Reshaping a nanobody against a DUF1934 protein

The surface this nanobody covers is made largely of β-strands and their connecting loops, with acidic side chains lying beside a stretch of aromatic and aliphatic ones. It belongs to a DUF1934 domain-containing protein from Cetobacterium, and the sequence used may be a single domain of that protein. The structures and binding effects described here are all computed, and none has been measured.

The target sequence is: MIKLKIDSIDKFGERTIEEVEAIKIEEHNSIIYRYSNEYGKTMMRISEKLIEIIRTGEIESSQIIIEGETTDFIYKTPYIHATFQLYTKKVEYKEKELTIYYSIYDNNVEINKLKIRVRELSNEIIN

The starting nanobody is: EVQLVESGGGLVQAGGSLRLSCVASGITIAGNYLAWYRQPPGNERDWVATILGSRTDYADSVKGRFTVSRDNAKNTLYLQMNSLEPEDTATYYCWDQKHLIWGQGTLVTVSS

Modelled complex:
Amino acid sequence: MIKLKIDSIDKFGERTIEEVEAIKIEEHNSIIYRYSNEYGKTMMRISEKLIEIIRTGEIESSQIIIEGETTDFIYKTPYIHATFQLYTKKVEYKEKELTIYYSIYDNNVEINKLKIRVRELSNEIIN
Amino acid sequence: EVQLVESGGGLVQAGGSLRLSCVASGITIAGNYLAWYRQPPGNERDWVATILGSRTDYADSVKGRFTVSRDNAKNTLYLQMNSLEPEDTATYYCWDQKHLIWGQGTLVTVSS
Repeated sequence: MIKLKIDSIDKFGERTIEEVEAIKIEEHNSIIYRYSNEYGKTMMRISEKLIEIIRTGEIESSQIIIEGETTDFIYKTPYIHATFQLYTKKVEYKEKELTIYYSIYDNNVEINKLKIRVRELSNEIIN
Repeated sequence: EVQLVESGGGLVQAGGSLRLSCVASGITIAGNYLAWYRQPPGNERDWVATILGSRTDYADSVKGRFTVSRDNAKNTLYLQMNSLEPEDTATYYCWDQKHLIWGQGTLVTVSS
């Protein structure tokens, strides 16, 4: 178990900071984080060219993140099933910190824009 | 300081209309998954309506009579309730999924 800090800011200036206990799984060409919080369970797969974020629970979502591309952001609740478009402007990997810049579109209208930073905290490093 | 505040409840005769408001403070609700719930006296809280972007959905019991909407400039969620029935009597709550917060509720009483 490791600690992840997930720090995001949206186009309205709202900042959200989460610290979660995660299981880290290292694969041949990717890192997987699995964690739970009050929203549900999250799997985040990080590879060189692709990031997948899948959430399960009462609210389910799926984000595919590819730098420079428009991909699907699927969002499902018991009451609403929606597919948004997600344009990823930039993905940066620096000093064990992942930074993602993306915009979310509904019917070709930008409804939000986020800067998301993800990093491992402290000295909990998998050998 | 982060809160949702409902207003617009009151006593109304059957067949009447009311518009509820839910004003957010300390957070921005534009783009969030937002919902209205209601709790009839002595009963559990029931889902009424949701809004996410341009998408809405309604409980079968209110479909065609109630309309959920949002004014992003006023940071406010609305519920327009038409053709009210005595069975619509309840305390109405708004909910913001992103922040997992509820409002305090506003009482609607529909008399026959």

Residues are numbered sequentially along each chain, without an antibody numbering scheme. In the starting model, the binder's CDR1 lies against target F12, Y75 and T77. CDR2 covers target Y79, I80, A82 and F84 and reaches D106, while framework W47 also rests on Y79. CDR3 meets target D10, E14, E38, Y39, I59 and Y75. Each step makes its replacements in the best design so far.

1. K98L, in the binder's CDR3, is predicted to weaken binding greatly. The lysine forms salt bridges with target D10 and E14, and its backbone hydrogen-bonds to target Y39. With leucine, the model cannot settle on a placement for the nanobody. The likely cause is that a hydrophobic side chain offers nothing to these carboxylates, which lose their positive partner. The starting design stays.

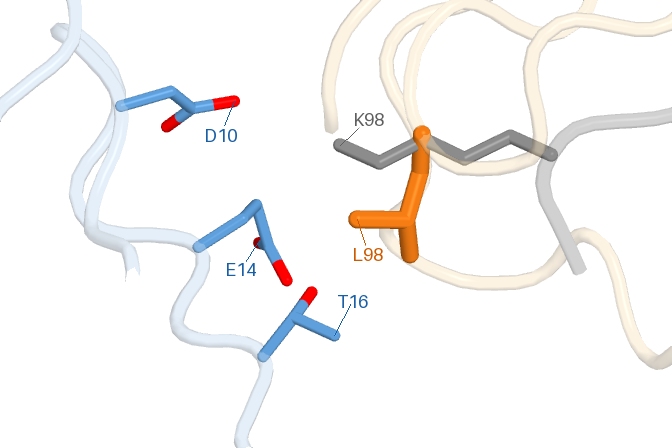
K98L is shown beside target D10, E14 and T16, with the old side chain gray, the new one orange and target residues blue, as in all the close-ups. Throughout, dashed lines are the polar contacts of just the one model drawn; a bond that most other predictions lack is treated as absent in the text.

2. Next come T28P in CDR1 and K98F in CDR3, and predicted binding deteriorates sharply. Binder T28 had rested on target F12, and K98 had paired with the acids; the variant has no dependable docked structure. Phenylalanine removes the same charge that leucine did, which could be explanation enough, so we cannot judge the proline separately. Neither replacement is kept.

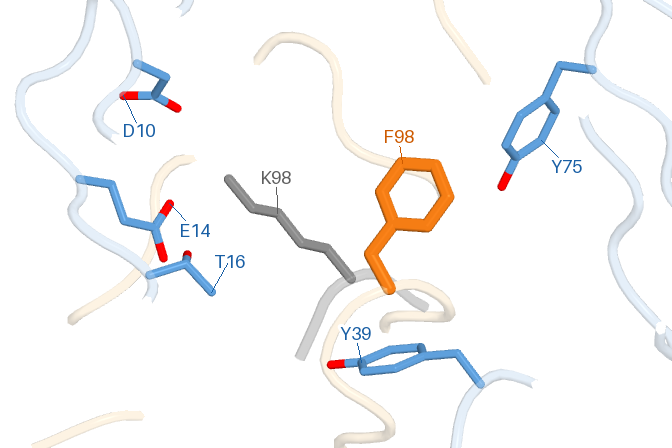
K98F is laid onto the earlier design's pose, with target D10, E14, T16, Y39 and Y75.

3. It seems that R55A, in CDR2, leaves predicted affinity about where it was. The arginine lies against target I80 and A82, hydrogen-bonds to the backbone of T83 and makes a salt bridge with D106. Alanine retains only the contact with I80, and binder Q97 also loses its hydrogen bond to target Y75. Perhaps the arginine's polar contacts barely repay the cost of desolvating and ordering a long side chain. R55 stays.

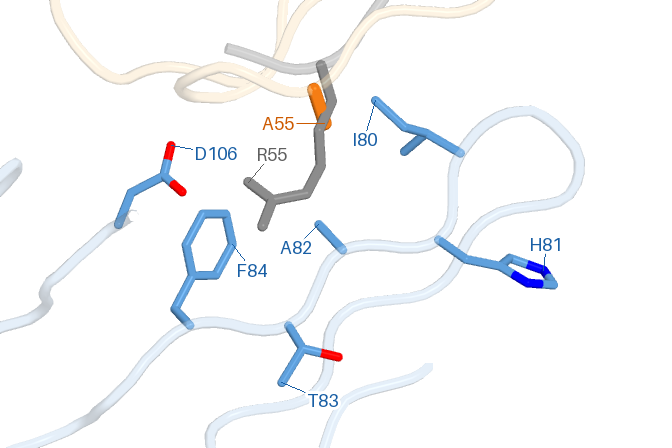
R55A is shown with target I80, H81, A82, T83, F84 and D106.

4. The variant with G53K in CDR2 and L100V in CDR3 is predicted to perform on par with the best design so far. Binder G53 only grazes target D106, and the lysine finds no lasting partner. L100 sits against target E38 and Y39, whereas the valine lies on I74 and K76, because the nanobody now docks differently. The tie therefore says little about either residue in the original pose, and both are dropped.

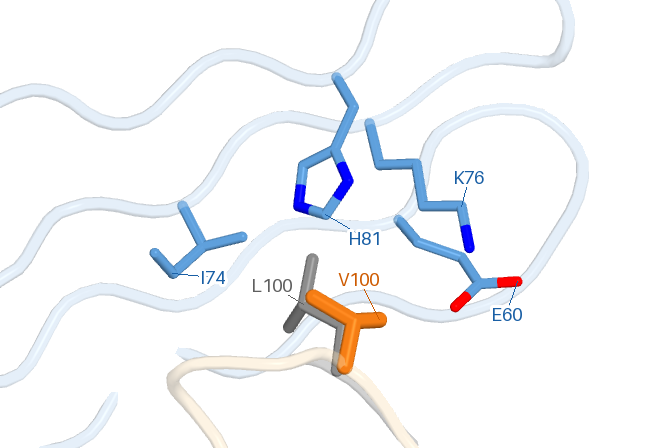
L100V is shown with the old binder laid onto the new pose, alongside target E60, I74, K76 and H81.

5. The binder with K98R is expected to outbind the best design so far. Arginine keeps the lysine's salt bridges to target D10 and E14 and the backbone hydrogen bond to Y39, so the contacts alone do not explain the gain. Its broad, planar guanidinium group may meet the carboxylates with better geometry, a reading consistent with the poor showing of leucine and phenylalanine here. K98R is carried forward.

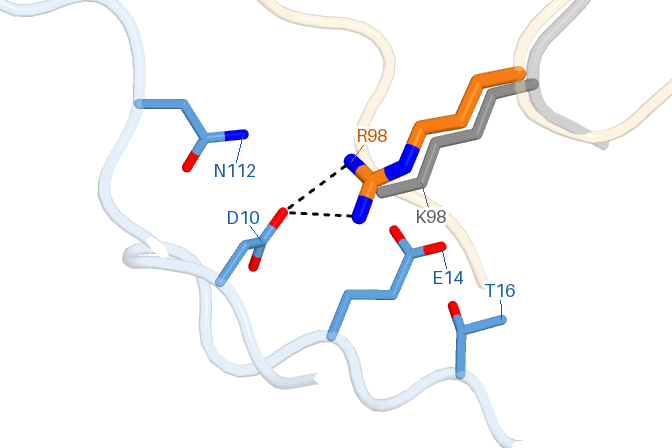
K98R is shown with target D10, E14, T16 and N112.

6. D57A, in CDR2, strengthens predicted binding by a large margin. The aspartate presses against target Y79 with no positive partner on the target, while alanine touches both Y79 and I80. I read this as relief from holding a carboxylate against a hydrophobic surface. Nearby, binder S54 gains a hydrogen bond to target N107, and R55 bonds to the T83 backbone as it did at the start. The hydrogen bonds from binder Y33 to target T77 and from binder Q97 to target Y75 disappear. D57A joins K98R in the best design so far.

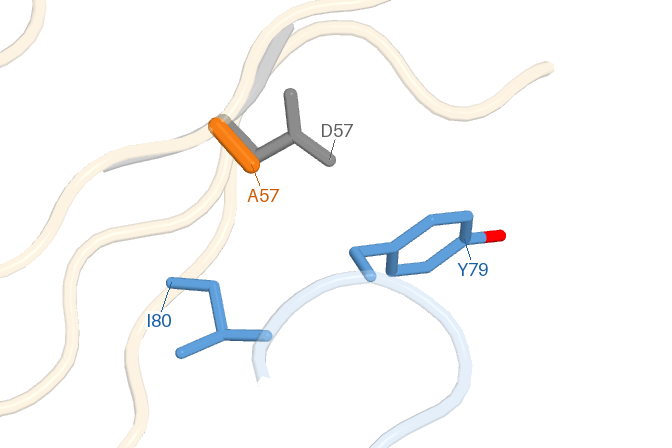
D57A is shown with target Y79 and I80.

7. With Q97M in CDR3, predicted binding deteriorates. Both glutamine and methionine lie against target I59. Binder Y33 loses its own contact with I59 and recovers the hydrogen bond to target T77. Methionine might seem the natural partner for an isoleucine, but it reaches nothing new, and the glutamine amide may better suit a site so close to the hydroxyl of target Y75. The contacts do not settle the question. Q97 stays.

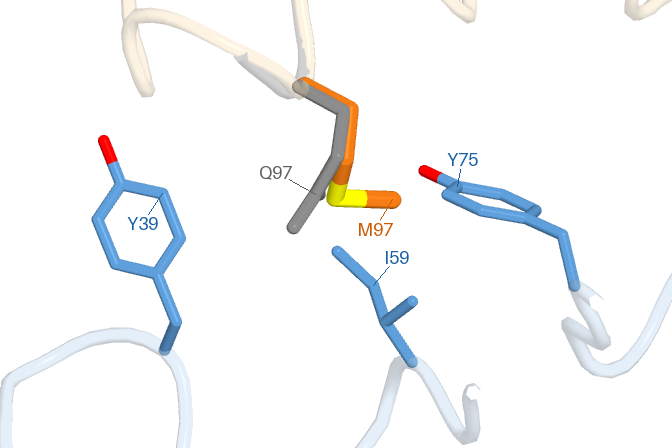
Q97M is shown with target Y39, I59 and Y75.

8. L52I, in CDR2, appears to leave computed affinity essentially unchanged. Either isomer nestles against target Y75, I80 and F84. Binder R55 now touches target F84, and binder Y33 again trades its I59 contact for the T77 hydrogen bond. This hydrophobic patch seems to accept an aliphatic side chain of this size wherever it branches. Leucine is retained.

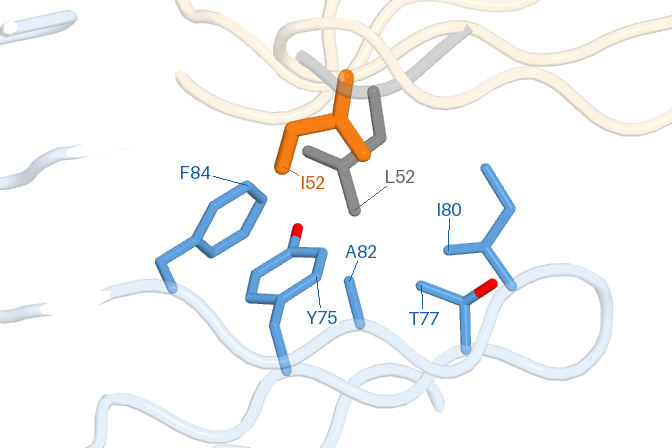
L52I is shown with target Y75, T77, I80, A82 and F84.

9. The I51Y variant, altered in CDR2, is predicted to perform far worse than the best design so far. Binder I51 has no persistent contact with the target, yet with tyrosine there the complex cannot be modelled reliably. This position usually points into the body of a nanobody and supports CDR2, so a large ring may disturb the loop from behind. The replacement is discarded.

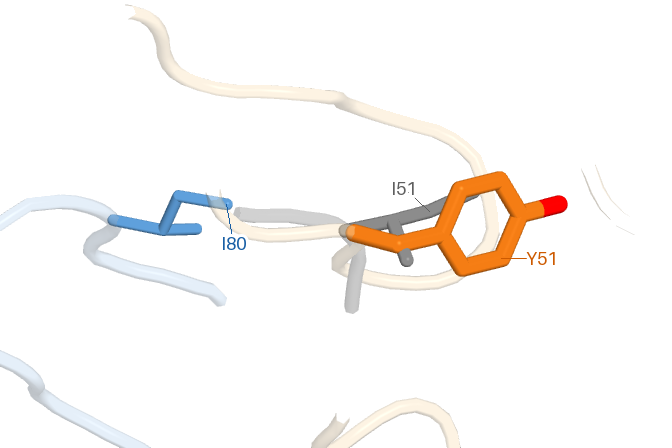
I51Y is laid onto the earlier design's pose, with target I80.

10. The binder with I51F is expected to fall far short of the best design so far. Like isoleucine, phenylalanine makes no sustained target contact. Binder A57 comes away from target Y79, and binder Y33 from I59. Binder I27 gains a contact with target E14, and the Y33 and Q97 hydrogen bonds to target T77 and Y75 return. Since both aromatics fare badly, the trouble probably lies in the ring's bulk and shape rather than in tyrosine's hydroxyl. I51 stays.

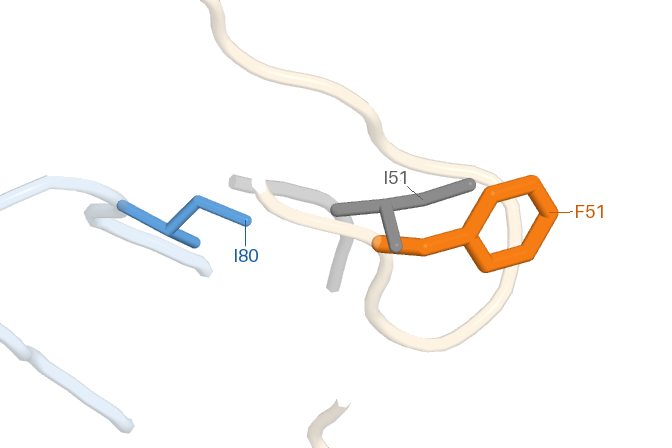
I51F is shown with target I80.

11. A30G in CDR1, together with R55Y in CDR2, leaves predicted binding much as it is. Without the alanine's methyl group, position 30 only brushes target F12. The tyrosine gives up the arginine's D106 salt bridge and I80 contact, keeps A82 and the T83 backbone hydrogen bond, and adds F84. Binder Y33 leaves target I59, bonds to T77 and touches I80, which binder A57 releases. The replacements may offset one another, or both may be neutral. Neither is kept.

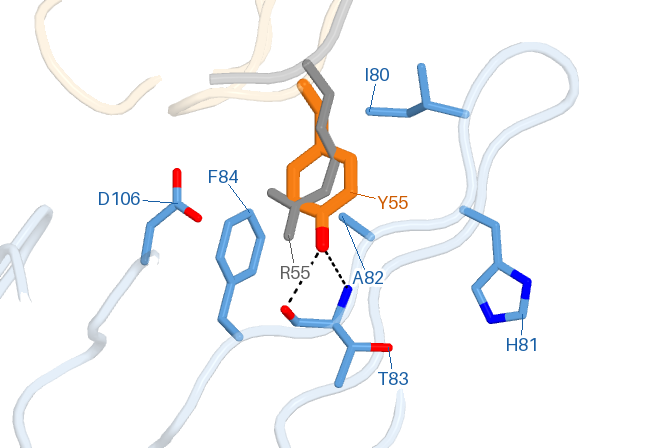
R55Y is shown with target I80, H81, A82, T83, F84 and D106.

12. With L100G in CDR3, modelled binding falls below that of the best design so far. Leucine covers target E38 and Y39, while glycine scarcely reaches Y39. In this pose the side chain probably supplies useful nonpolar contact, and glycine may also loosen the loop. The Y33 and Q97 hydrogen bonds to target T77 and Y75 reappear, evidently without making up the loss. L100 stays.

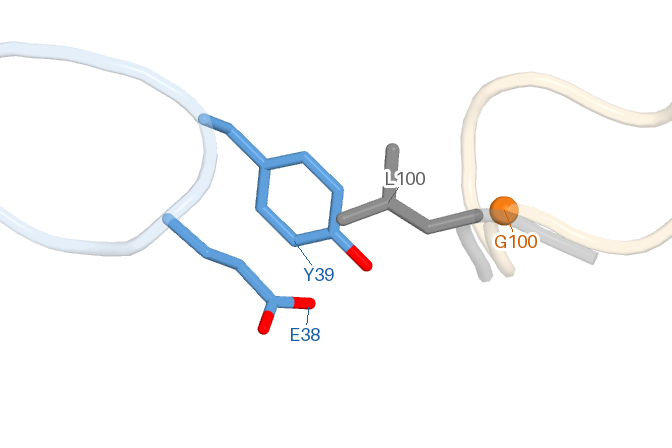
L100G is shown with target E38 and Y39.

13. T28I in CDR1, combined with H99K in CDR3, seems to lower predicted affinity. Isoleucine preserves what T28 does in the current model, touching target F12 and making a backbone hydrogen bond to E14. H99 rests on and hydrogen-bonds to target E14, whereas lysine merely skims E14, R15, T16 and Y39. Binder R98 now touches E14 but loses its salt bridge to it, binder R55 loses its bond to the T83 backbone, and the Y33 bond to target T77 returns. I suspect the lysine of unsettling the arrangement around E14, though it is not tested alone. Both replacements are dropped.

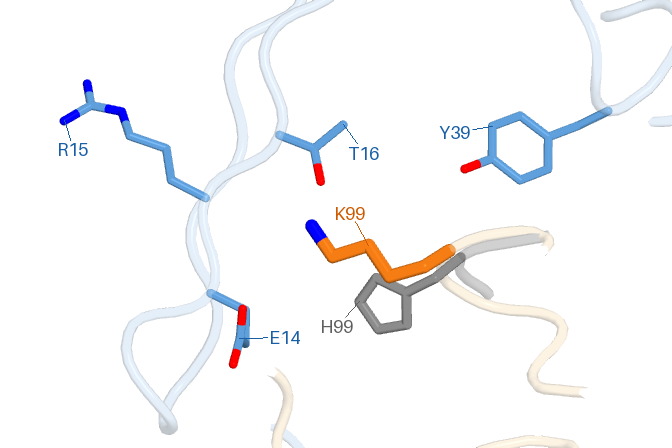
H99K is shown with target E14, R15, T16 and Y39.

14. The variant carrying T50Y in CDR2 is predicted to perform much worse than the best design so far. Binder T50 now sits against target I80, and with tyrosine in its place no trustworthy binding arrangement emerges. There is probably too little room between the nanobody's sheet and the target for an aromatic ring. Threonine is retained.

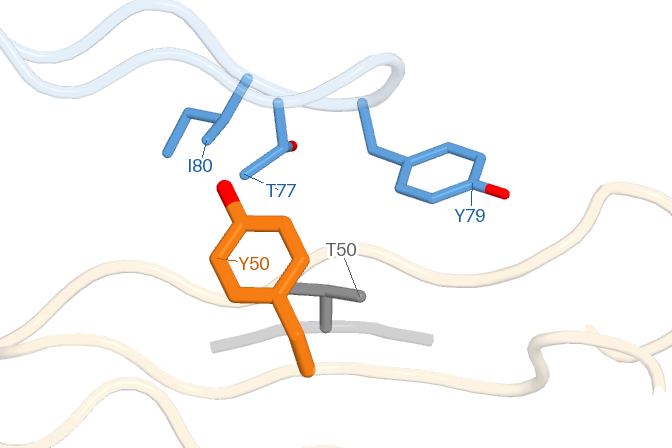
T50Y is shown with target T77, Y79 and I80.

15. The binder with G31S in CDR1 and R55Y in CDR2 is expected to bind more tightly than the best design so far. G31 has no steady partner, while serine hydrogen-bonds to the backbone of target I111. The tyrosine exchanges the arginine's contacts with target I80 and D106 for H81 and F84, keeping A82 and the T83 backbone bond. Binder R98 adds contact with target E14, binder Y33 trades I59 for the T77 hydrogen bond, and binder A57 releases I80. A new polar anchor and a ring on a largely nonpolar strand are both plausible gains. Step 11 cannot separate them, since it also changed A30. Both replacements are carried forward.

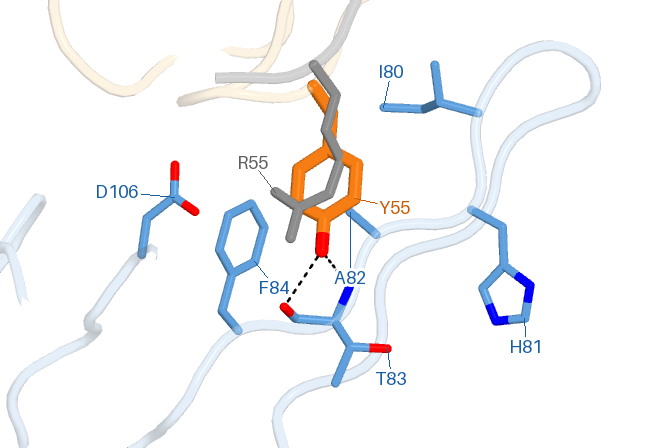
R55Y is shown with target I80, H81, A82, T83, F84 and D106.

16. G53Y, in CDR2, has little effect on predicted binding. Where glycine only grazes target D106, tyrosine spreads across F84, D106 and I111, but binder S54 loses its hydrogen bond to target N107. The added surface may be offset by that loss, or by strain in a turn that suits glycine. G53 stays.

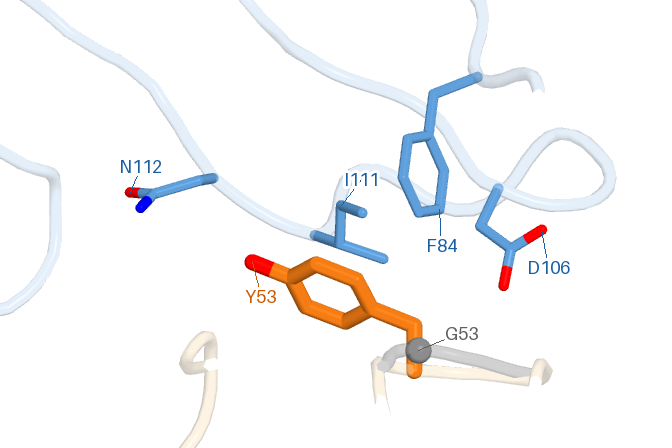
G53Y is shown with target F84, D106, I111 and N112.

The best design overall is the one from step 15, carrying G31S, R55Y, D57A and K98R. Its interface is modelled with confidence, and it is predicted to bind far better than the starting nanobody.

Its sequence is: EVQLVESGGGLVQAGGSLRLSCVASGITIASNYLAWYRQPPGNERDWVATILGSYTAYADSVKGRFTVSRDNAKNTLYLQMNSLEPEDTATYYCWDQRHLIWGQGTLVTVSS

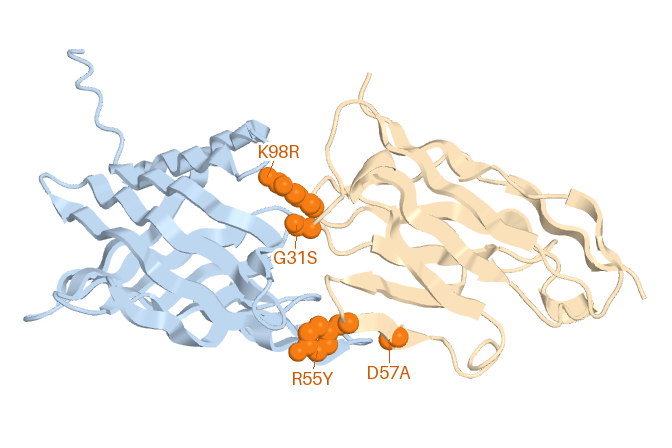
The whole final complex is shown with the target pale blue, the binder pale orange and the side chains that differ from the start as orange spheres.

For this target, the predictions favor a positive charge at binder position 98, facing target D10 and E14, with arginine ahead of lysine. Around it they support keeping binder H99 on target E14, L100 on E38 and Y39, and glutamine rather than methionine at 97, against I59. The hydrophobic surface formed by target Y75, Y79, I80 and F84 is best met with close-fitting, uncharged residues: leucine or isoleucine at binder position 52, a compact threonine at 50 and alanine at 57. Binder Y33 and W47 also cover this surface and S54 bonds to target D106 and N107, though none of them is varied. Position 55 is tolerant, and tyrosine there is favored in company with S31, which reaches the target's I111 backbone.

The predictions argue against hydrophobic residues at binder position 98, aspartate at 57, glycine at 100, tyrosine at 50 and aromatic rings at 51, even though I51 makes no steady contact with the target. Extra contact alone is a poor guide: tyrosine at 53 adds surface without a predicted benefit, and the hydrogen bond from binder Y33 to target T77 appears in better and worse designs alike.